Let's begin with the surface our binder covers. It belongs to MobC, a relaxasome subunit from Hyphomicrobiales, and it is almost entirely helical: a stretch of leucines, valines and aromatic rings, interspersed with charged side chains.

Here is the target: MARRDIDQRIAELEEQARALKARKAATERANDTRRTVVLGSLVLQEIDRDTEASKALRSWLSKELPEKLTRDRDREIFAELLTKISRSDDA

And here is our starting design, a 68-residue minibinder: SEEEDAELDPQASEIVREQKVIVDNAEPDDEELYIHNFLLKMILSNPEMRKVFHGIVKEFLRKLRAAQ

Predicted complex (target, then binder):
Amino acid sequence: MARRDIDQRIAELEEQARALKARKAATERANDTRRTVVLGSLVLQEIDRDTEASKALRSWLSKELPEKLTRDRDREIFAELLTKISRSDDA
Amino acid sequence: SEEEDAELDPQASEIVREQKVIVDNAEPDDEELYIHNFLLKMILSNPEMRKVFHGIVKEFLRKLRAAQ
């Protein structure tokens, strides 16, 4: 048998392995995205509640968030959240 | 009771994976994902806020199990 047949089979298996790895990585990334969205939503929902956790979180965010928003785009994206946190402090 | 805190992250990951039905209605946009990731990184990098976050997740898991 020609060496080409074996080399061709190896190349086909390597291509299949690359395709499977790419699909697995895409699935893992999608799952990580879903986890980030759910967990972030829990935080955002807690900010609107009147609990000891929400008081601690709002107080800390009101101090730290403005300092972490060093880019103009970040300030724009978070402007609505900062306004919400400030209103809760007026109670 | 101290081991209960260690269980939250693995159970949270499992529950989130089974709850991917929640995401069937909408794909998160880039801005929403950015906000969520930004806040989570800030919170998890602070030891006191990490405790607060774990409490929030624990309450979420308790409610989710009760709704099952």

The structures and binding effects we will discuss may be plausible, but all are computed and none is measured. Each trial mutates the best binder so far, which we call the template.

## Trial 1: Y34W

We start with Y34W, and predicted affinity rises sharply. In the binder's second helix, tyrosine lies against the target's D74, I77 and F78 and hydrogen-bonds to D74. Tryptophan gives up that bond but keeps those neighbours. The pose also shifts, and the binder's first helix engages: its I15 backbone hydrogen-bonds to target R35, its E18 forms a salt bridge with the same arginine, and its Q19 bonds to target T36. The larger ring may therefore help partly by reseating the binder. We carry W34 forward.

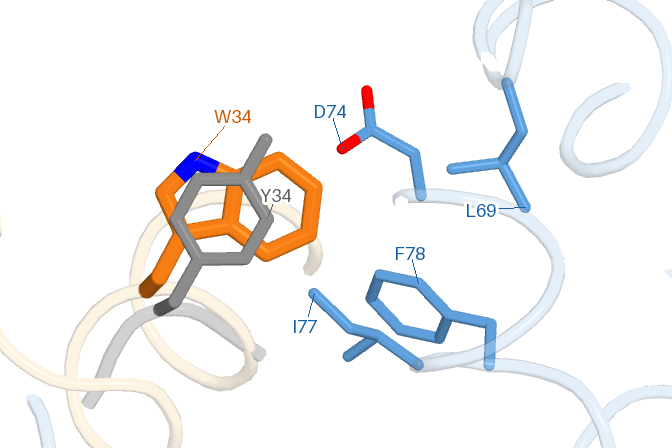
Y34W beside target L69, D74, I77 and F78, with the old side chain gray, the new one orange and target residues blue. Only one of the repeated predictions is pictured each time, with dashes for its possible hydrogen bonds; the text goes by what most predictions agree on, which may be fewer bonds.

## Trial 2: E32V

With E32V, predicted binding is essentially unchanged. This second-helix glutamate only grazes target V37, and valine finds no lasting partner, so little seems to be at stake. We keep the template.

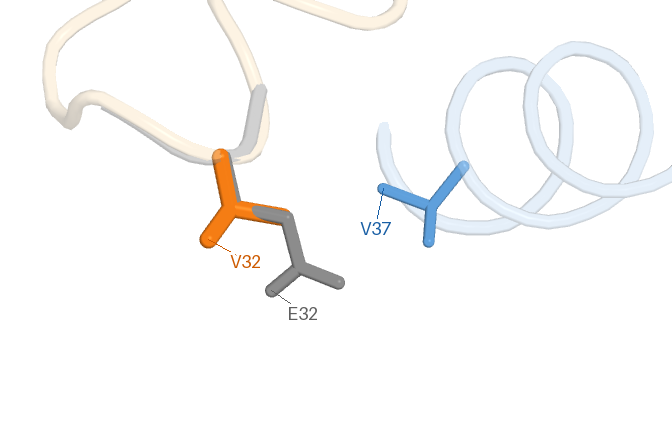
E32V near target V37.

## Trial 3: V57I

V57I ranks level with the template and is not kept. From the third helix, valine brushes target L39. Isoleucine also reaches target L42, but apparently too lightly to matter.

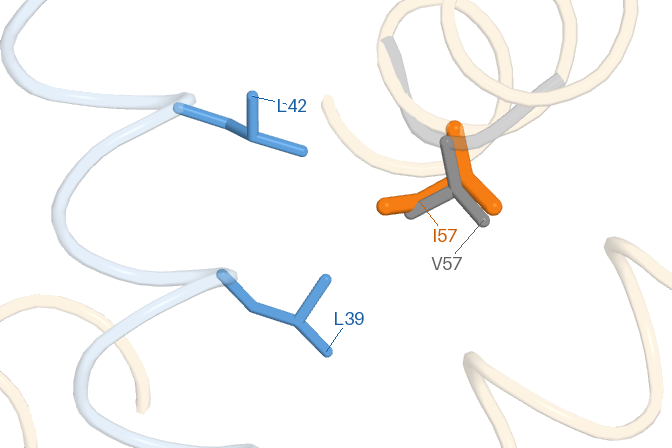
V57I with target L39 and L42.

## Trial 4: F53V

Next is F53V, and predicted affinity holds steady. The third-helix ring covers target L39 and V43, whereas valine reaches only L39. Among other adjustments, binder I56 picks up target V43, which may compensate. F53 stays.

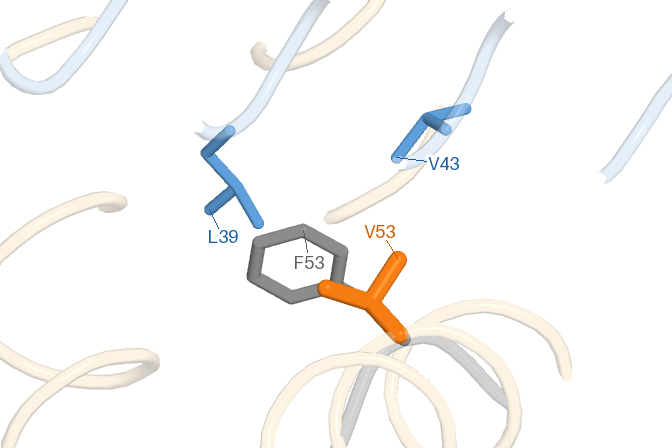
F53V beside target L39 and V43.

## Trial 5: W34R+F53W

W34R+F53W is predicted to bind far worse. Arginine forms a salt bridge with target D74, but abandons target I77 and F78 and approaches the positive target R71. Tryptophan at 53 keeps only target V43, and the first helix loses its polar bonds. Lost hydrophobic cover at 34 is a likely cause, though we cannot separate the mutations.

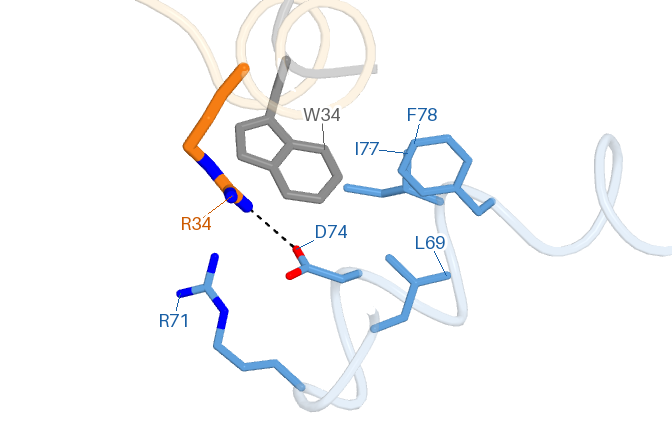
W34R among target L69, R71, D74, I77 and F78.

## Trial 6: V23S+L40D

With V23S+L40D, predicted affinity falls steeply. In the template, first-helix V23 just skims target T36, while second-helix L40 nestles against target T36, L39 and G40. The variant cannot be placed reliably, so its contacts are unknown. Burying aspartate's charge would probably be costly, but the serine may contribute too.

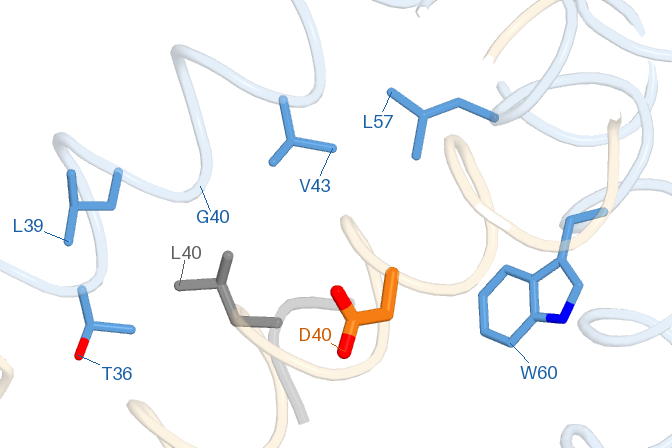
L40D, with the variant overlaid on the template's pose, near target T36, L39, G40 and V43.

## Trial 7: I35Y+V52I

Now I35Y+V52I, and predicted binding is improved. In the second helix, tyrosine retains isoleucine's contacts with target I77 and F78 and extends to target L44. In the third, residue 52 meets target A53 and L57 both before and after. Binder Q19 also gains a hydrogen bond to target R35. The ring's longer reach is an appealing explanation, but the credit belongs to the pair, and both enter the template.

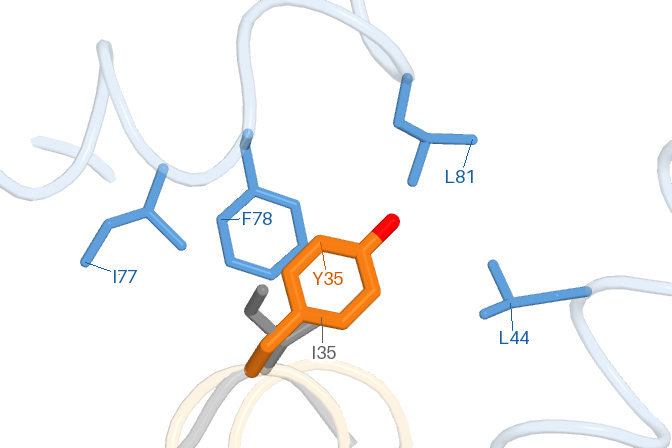
I35Y with target L44, I77, F78 and L81.

## Trial 8: M42N

M42N leaves predicted affinity about where it was. The second-helix methionine stretches along target W60, E64, L65 and K68. Asparagine keeps the W60 contact and hydrogen-bonds to K68, perhaps offsetting the lost packing. We stay with methionine.

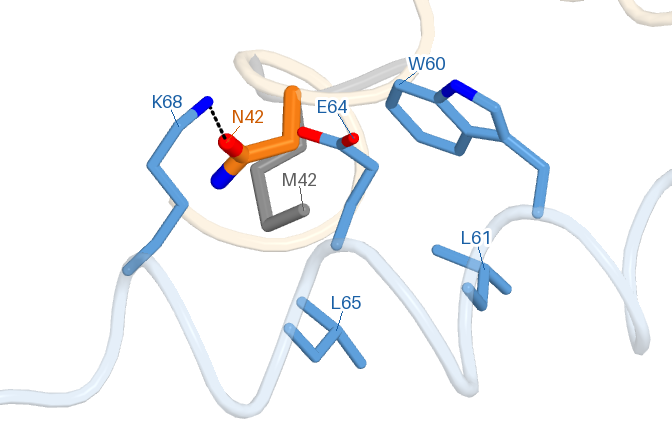
M42N among target W60, E64, L65 and K68.

## Trial 9: Q19L+F60E

Q19L+F60E ranks about the same and is not adopted. Leucine cannot make glutamine's hydrogen bonds to target R35 and T36, but it stays against target L39, now joined by binder I15. Hydrophobic contact may be standing in for polar bonds. In the third helix, glutamate still touches target L42, as phenylalanine does.

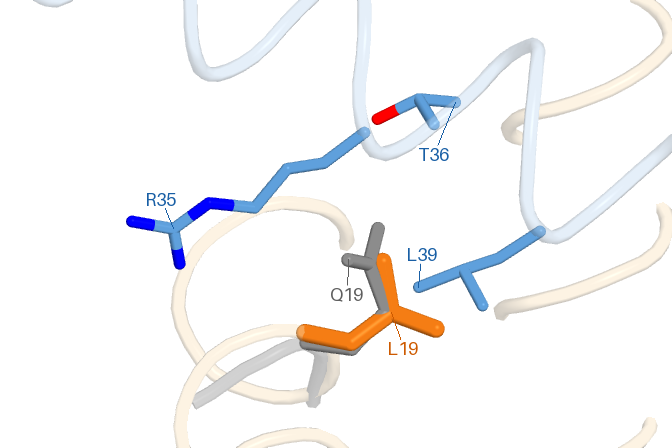
Q19L beside target R35, T36 and L39.

## Trial 10: E14S+F60A

For E14S+F60A, predicted binding is greatly reduced. The local changes look modest: position 14 loses a faint contact with target R35, and alanine still meets target L42. Yet binder I15, E18 and Q19 all lose their bonds to that arginine. This loosening may explain the drop, though we cannot tell which mutation causes it.

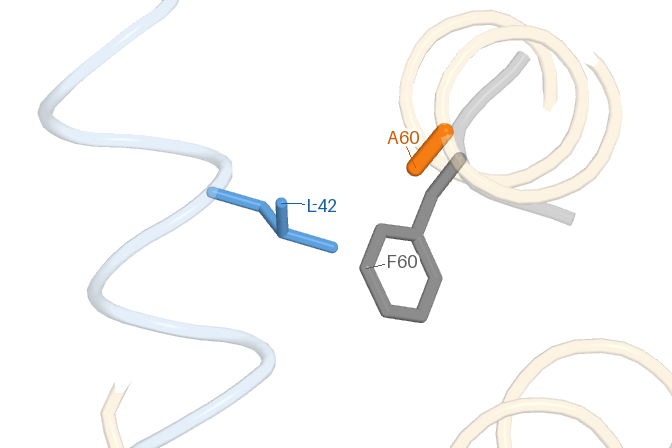
F60A next to target L42.

## Trial 11: Y35F

With Y35F, predicted affinity is much the same. Phenylalanine keeps target L44, I77 and F78 and adds target L81. This suggests that the ring does the work here and the hydroxyl is dispensable. The template retains tyrosine.

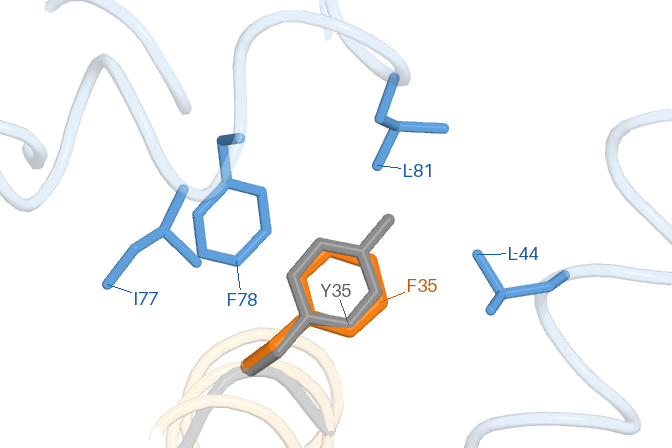
Y35F among target L44, I77, F78 and L81.

## Trial 12: I22V+K63V

I22V+K63V ranks lower. Binder I22 rests against target D32 and R35, while third-helix K63 sits near the like-charged target R49. Neither valine holds a contact, and the first helix's bonds to target R35 disappear. Any relief from repulsion seems outweighed by those losses.

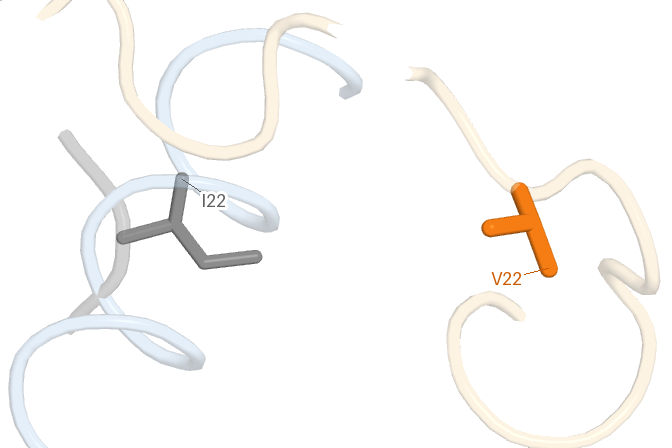
I22V, with the old binder overlaid on the new pose and no target residue close enough to draw.

## Trial 13: E18V

We try E18V alone, and predicted affinity decreases sharply. Glutamate lies along target R35 and pairs with its charge, whereas valine makes no stable contact. The hydrogen bonds from binder I15 and Q19 vanish too, so the salt bridge appears to anchor the first helix.

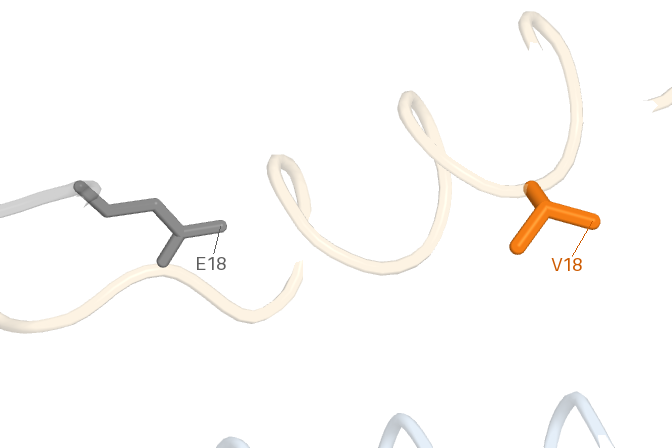
E18V, with the old binder superimposed on the new pose and no target residue within drawing range.

## Trial 14: I56P

I56P is predicted to bind about equally well. Proline keeps isoleucine's contacts with target L42 and V43 but loses target E46, while nearby contacts rearrange and binder K63 is no longer close to target R49. You might expect a penalty for proline within the third helix, and the contacts don't clearly explain its absence. We keep I56.

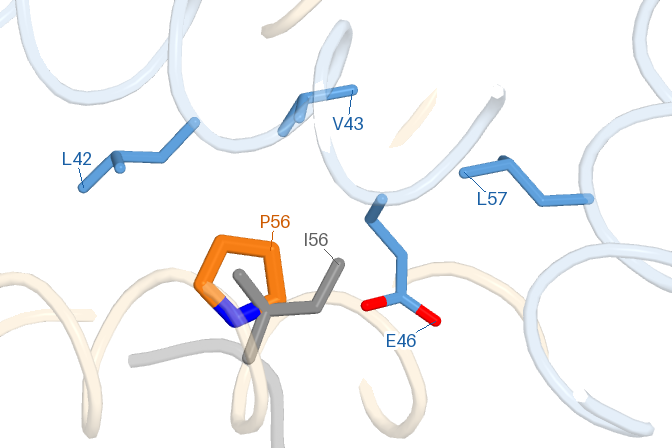
I56P with target L42, V43, E46 and L57.

## Trial 15: F38W

With F38W, predicted affinity falls. Both rings reach from the second helix to target L65, K68, L69 and F78, so the contacts alone offer no explanation. Perhaps this pocket fits phenylalanine and accommodates the bulkier ring less comfortably.

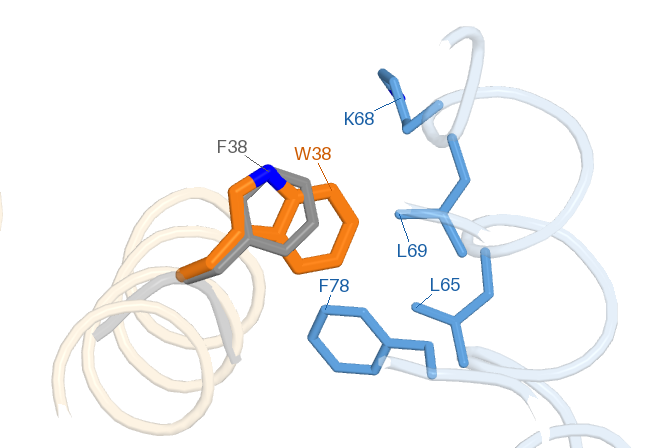
F38W among target L65, K68, L69 and F78.

## Trial 16: Q19E

Q19E ranks far lower. Glutamine bonds to target R35 and T36 and touches target L39. Glutamate holds none of these, and binder E18 loses its salt bridge. Since leucine is tolerated here, at least alongside F60E, the trouble is probably the added charge more than the missing hydrogen bonds.

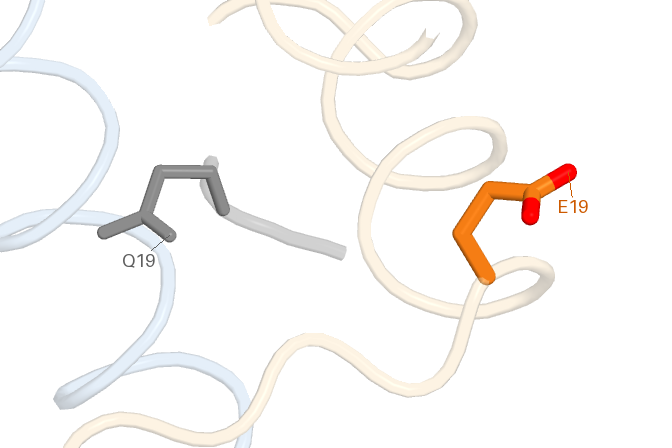
Q19E, with the old binder placed on the new pose and no target residue near enough to show.

## Trial 17: Y35D+L39H

Y35D+L39H is predicted to bind much worse. Aspartate loses target L44 and F78 and sits near the negative target D74. Binder L39, in the second helix, contacts target V43, L44 and L61. Histidine there loses L61, but reaches target F78 and bonds to the backbone of target G40. Both mutations bring polarity to a greasy surface, and either could be responsible.

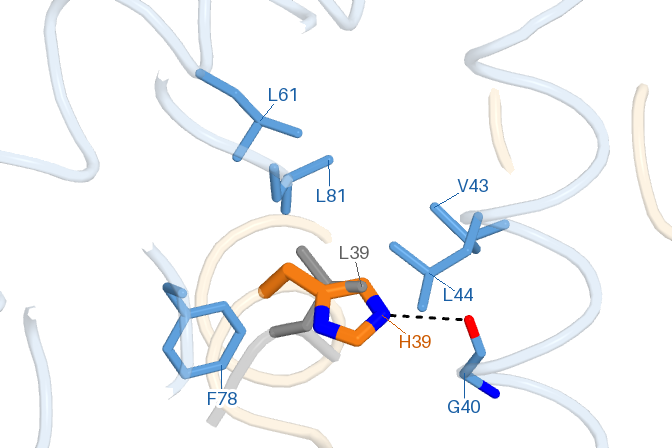
L39H among target G40, V43, L44, L61 and F78.

## Trial 18: E14K+L40M

With E14K+L40M, predicted binding is strongly reduced. Methionine keeps leucine's contacts with target L39 and G40 but loses target T36. Lysine loses glutamate's light touch on target R35, and the first helix's bonds to that arginine break. Charge reversal near the arginine is a plausible cause, as is a poorer fit at 40.

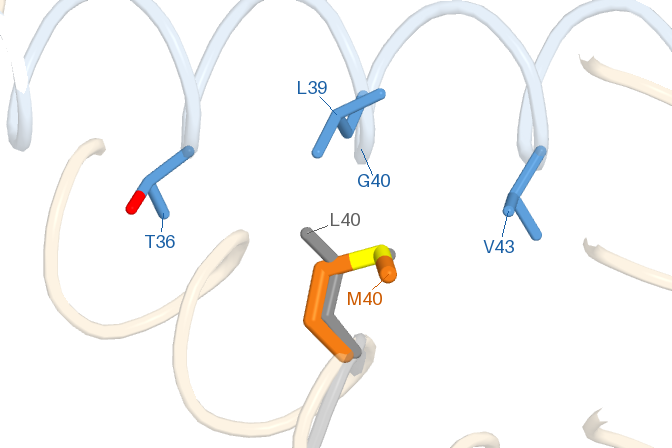
L40M beside target T36, L39, G40 and V43.

## What this target wants

The best design overall comes from trial 7. It carries Y34W+I35Y+V52I, ranks far higher than the start and has a confidently predicted interface.

Its sequence is: SEEEDAELDPQASEIVREQKVIVDNAEPDDEELWYHNFLLKMILSNPEMRKIFHGIVKEFLRKLRAAQ

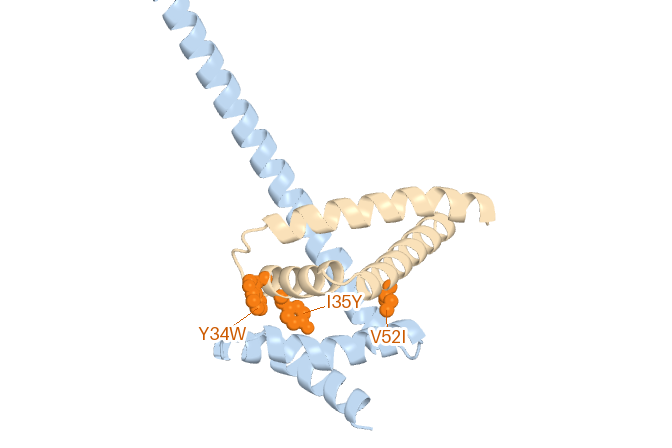
The final complex, with the target pale blue, the binder pale orange and the side chains of Y34W+I35Y+V52I as orange spheres.

So what do the predictions favor? First, a largely hydrophobic second helix: tryptophan at 34 and probably an aromatic ring at 35 over target I77 and F78, phenylalanine in preference to tryptophan at 38, and leucines at 39 and 40. Every variant with a charge at 34, 35 or 40 ranks far lower, although each carries another mutation.

Second, they favor a first helix held against target R35, with glutamate at 18 and an uncharged residue such as glutamine at 19. Keeping binder E14 and I22 also looks prudent, on the evidence of paired mutations.

The third helix supplies hydrophobic cover, including binder I52, and is more forgiving: the single mutations at 53, 56 and 57 change little, as do those at 32 and 42 in the second helix. For predicted affinity, the main things to avoid are charge on the hydrophobic face and anything that loosens the hold on target R35.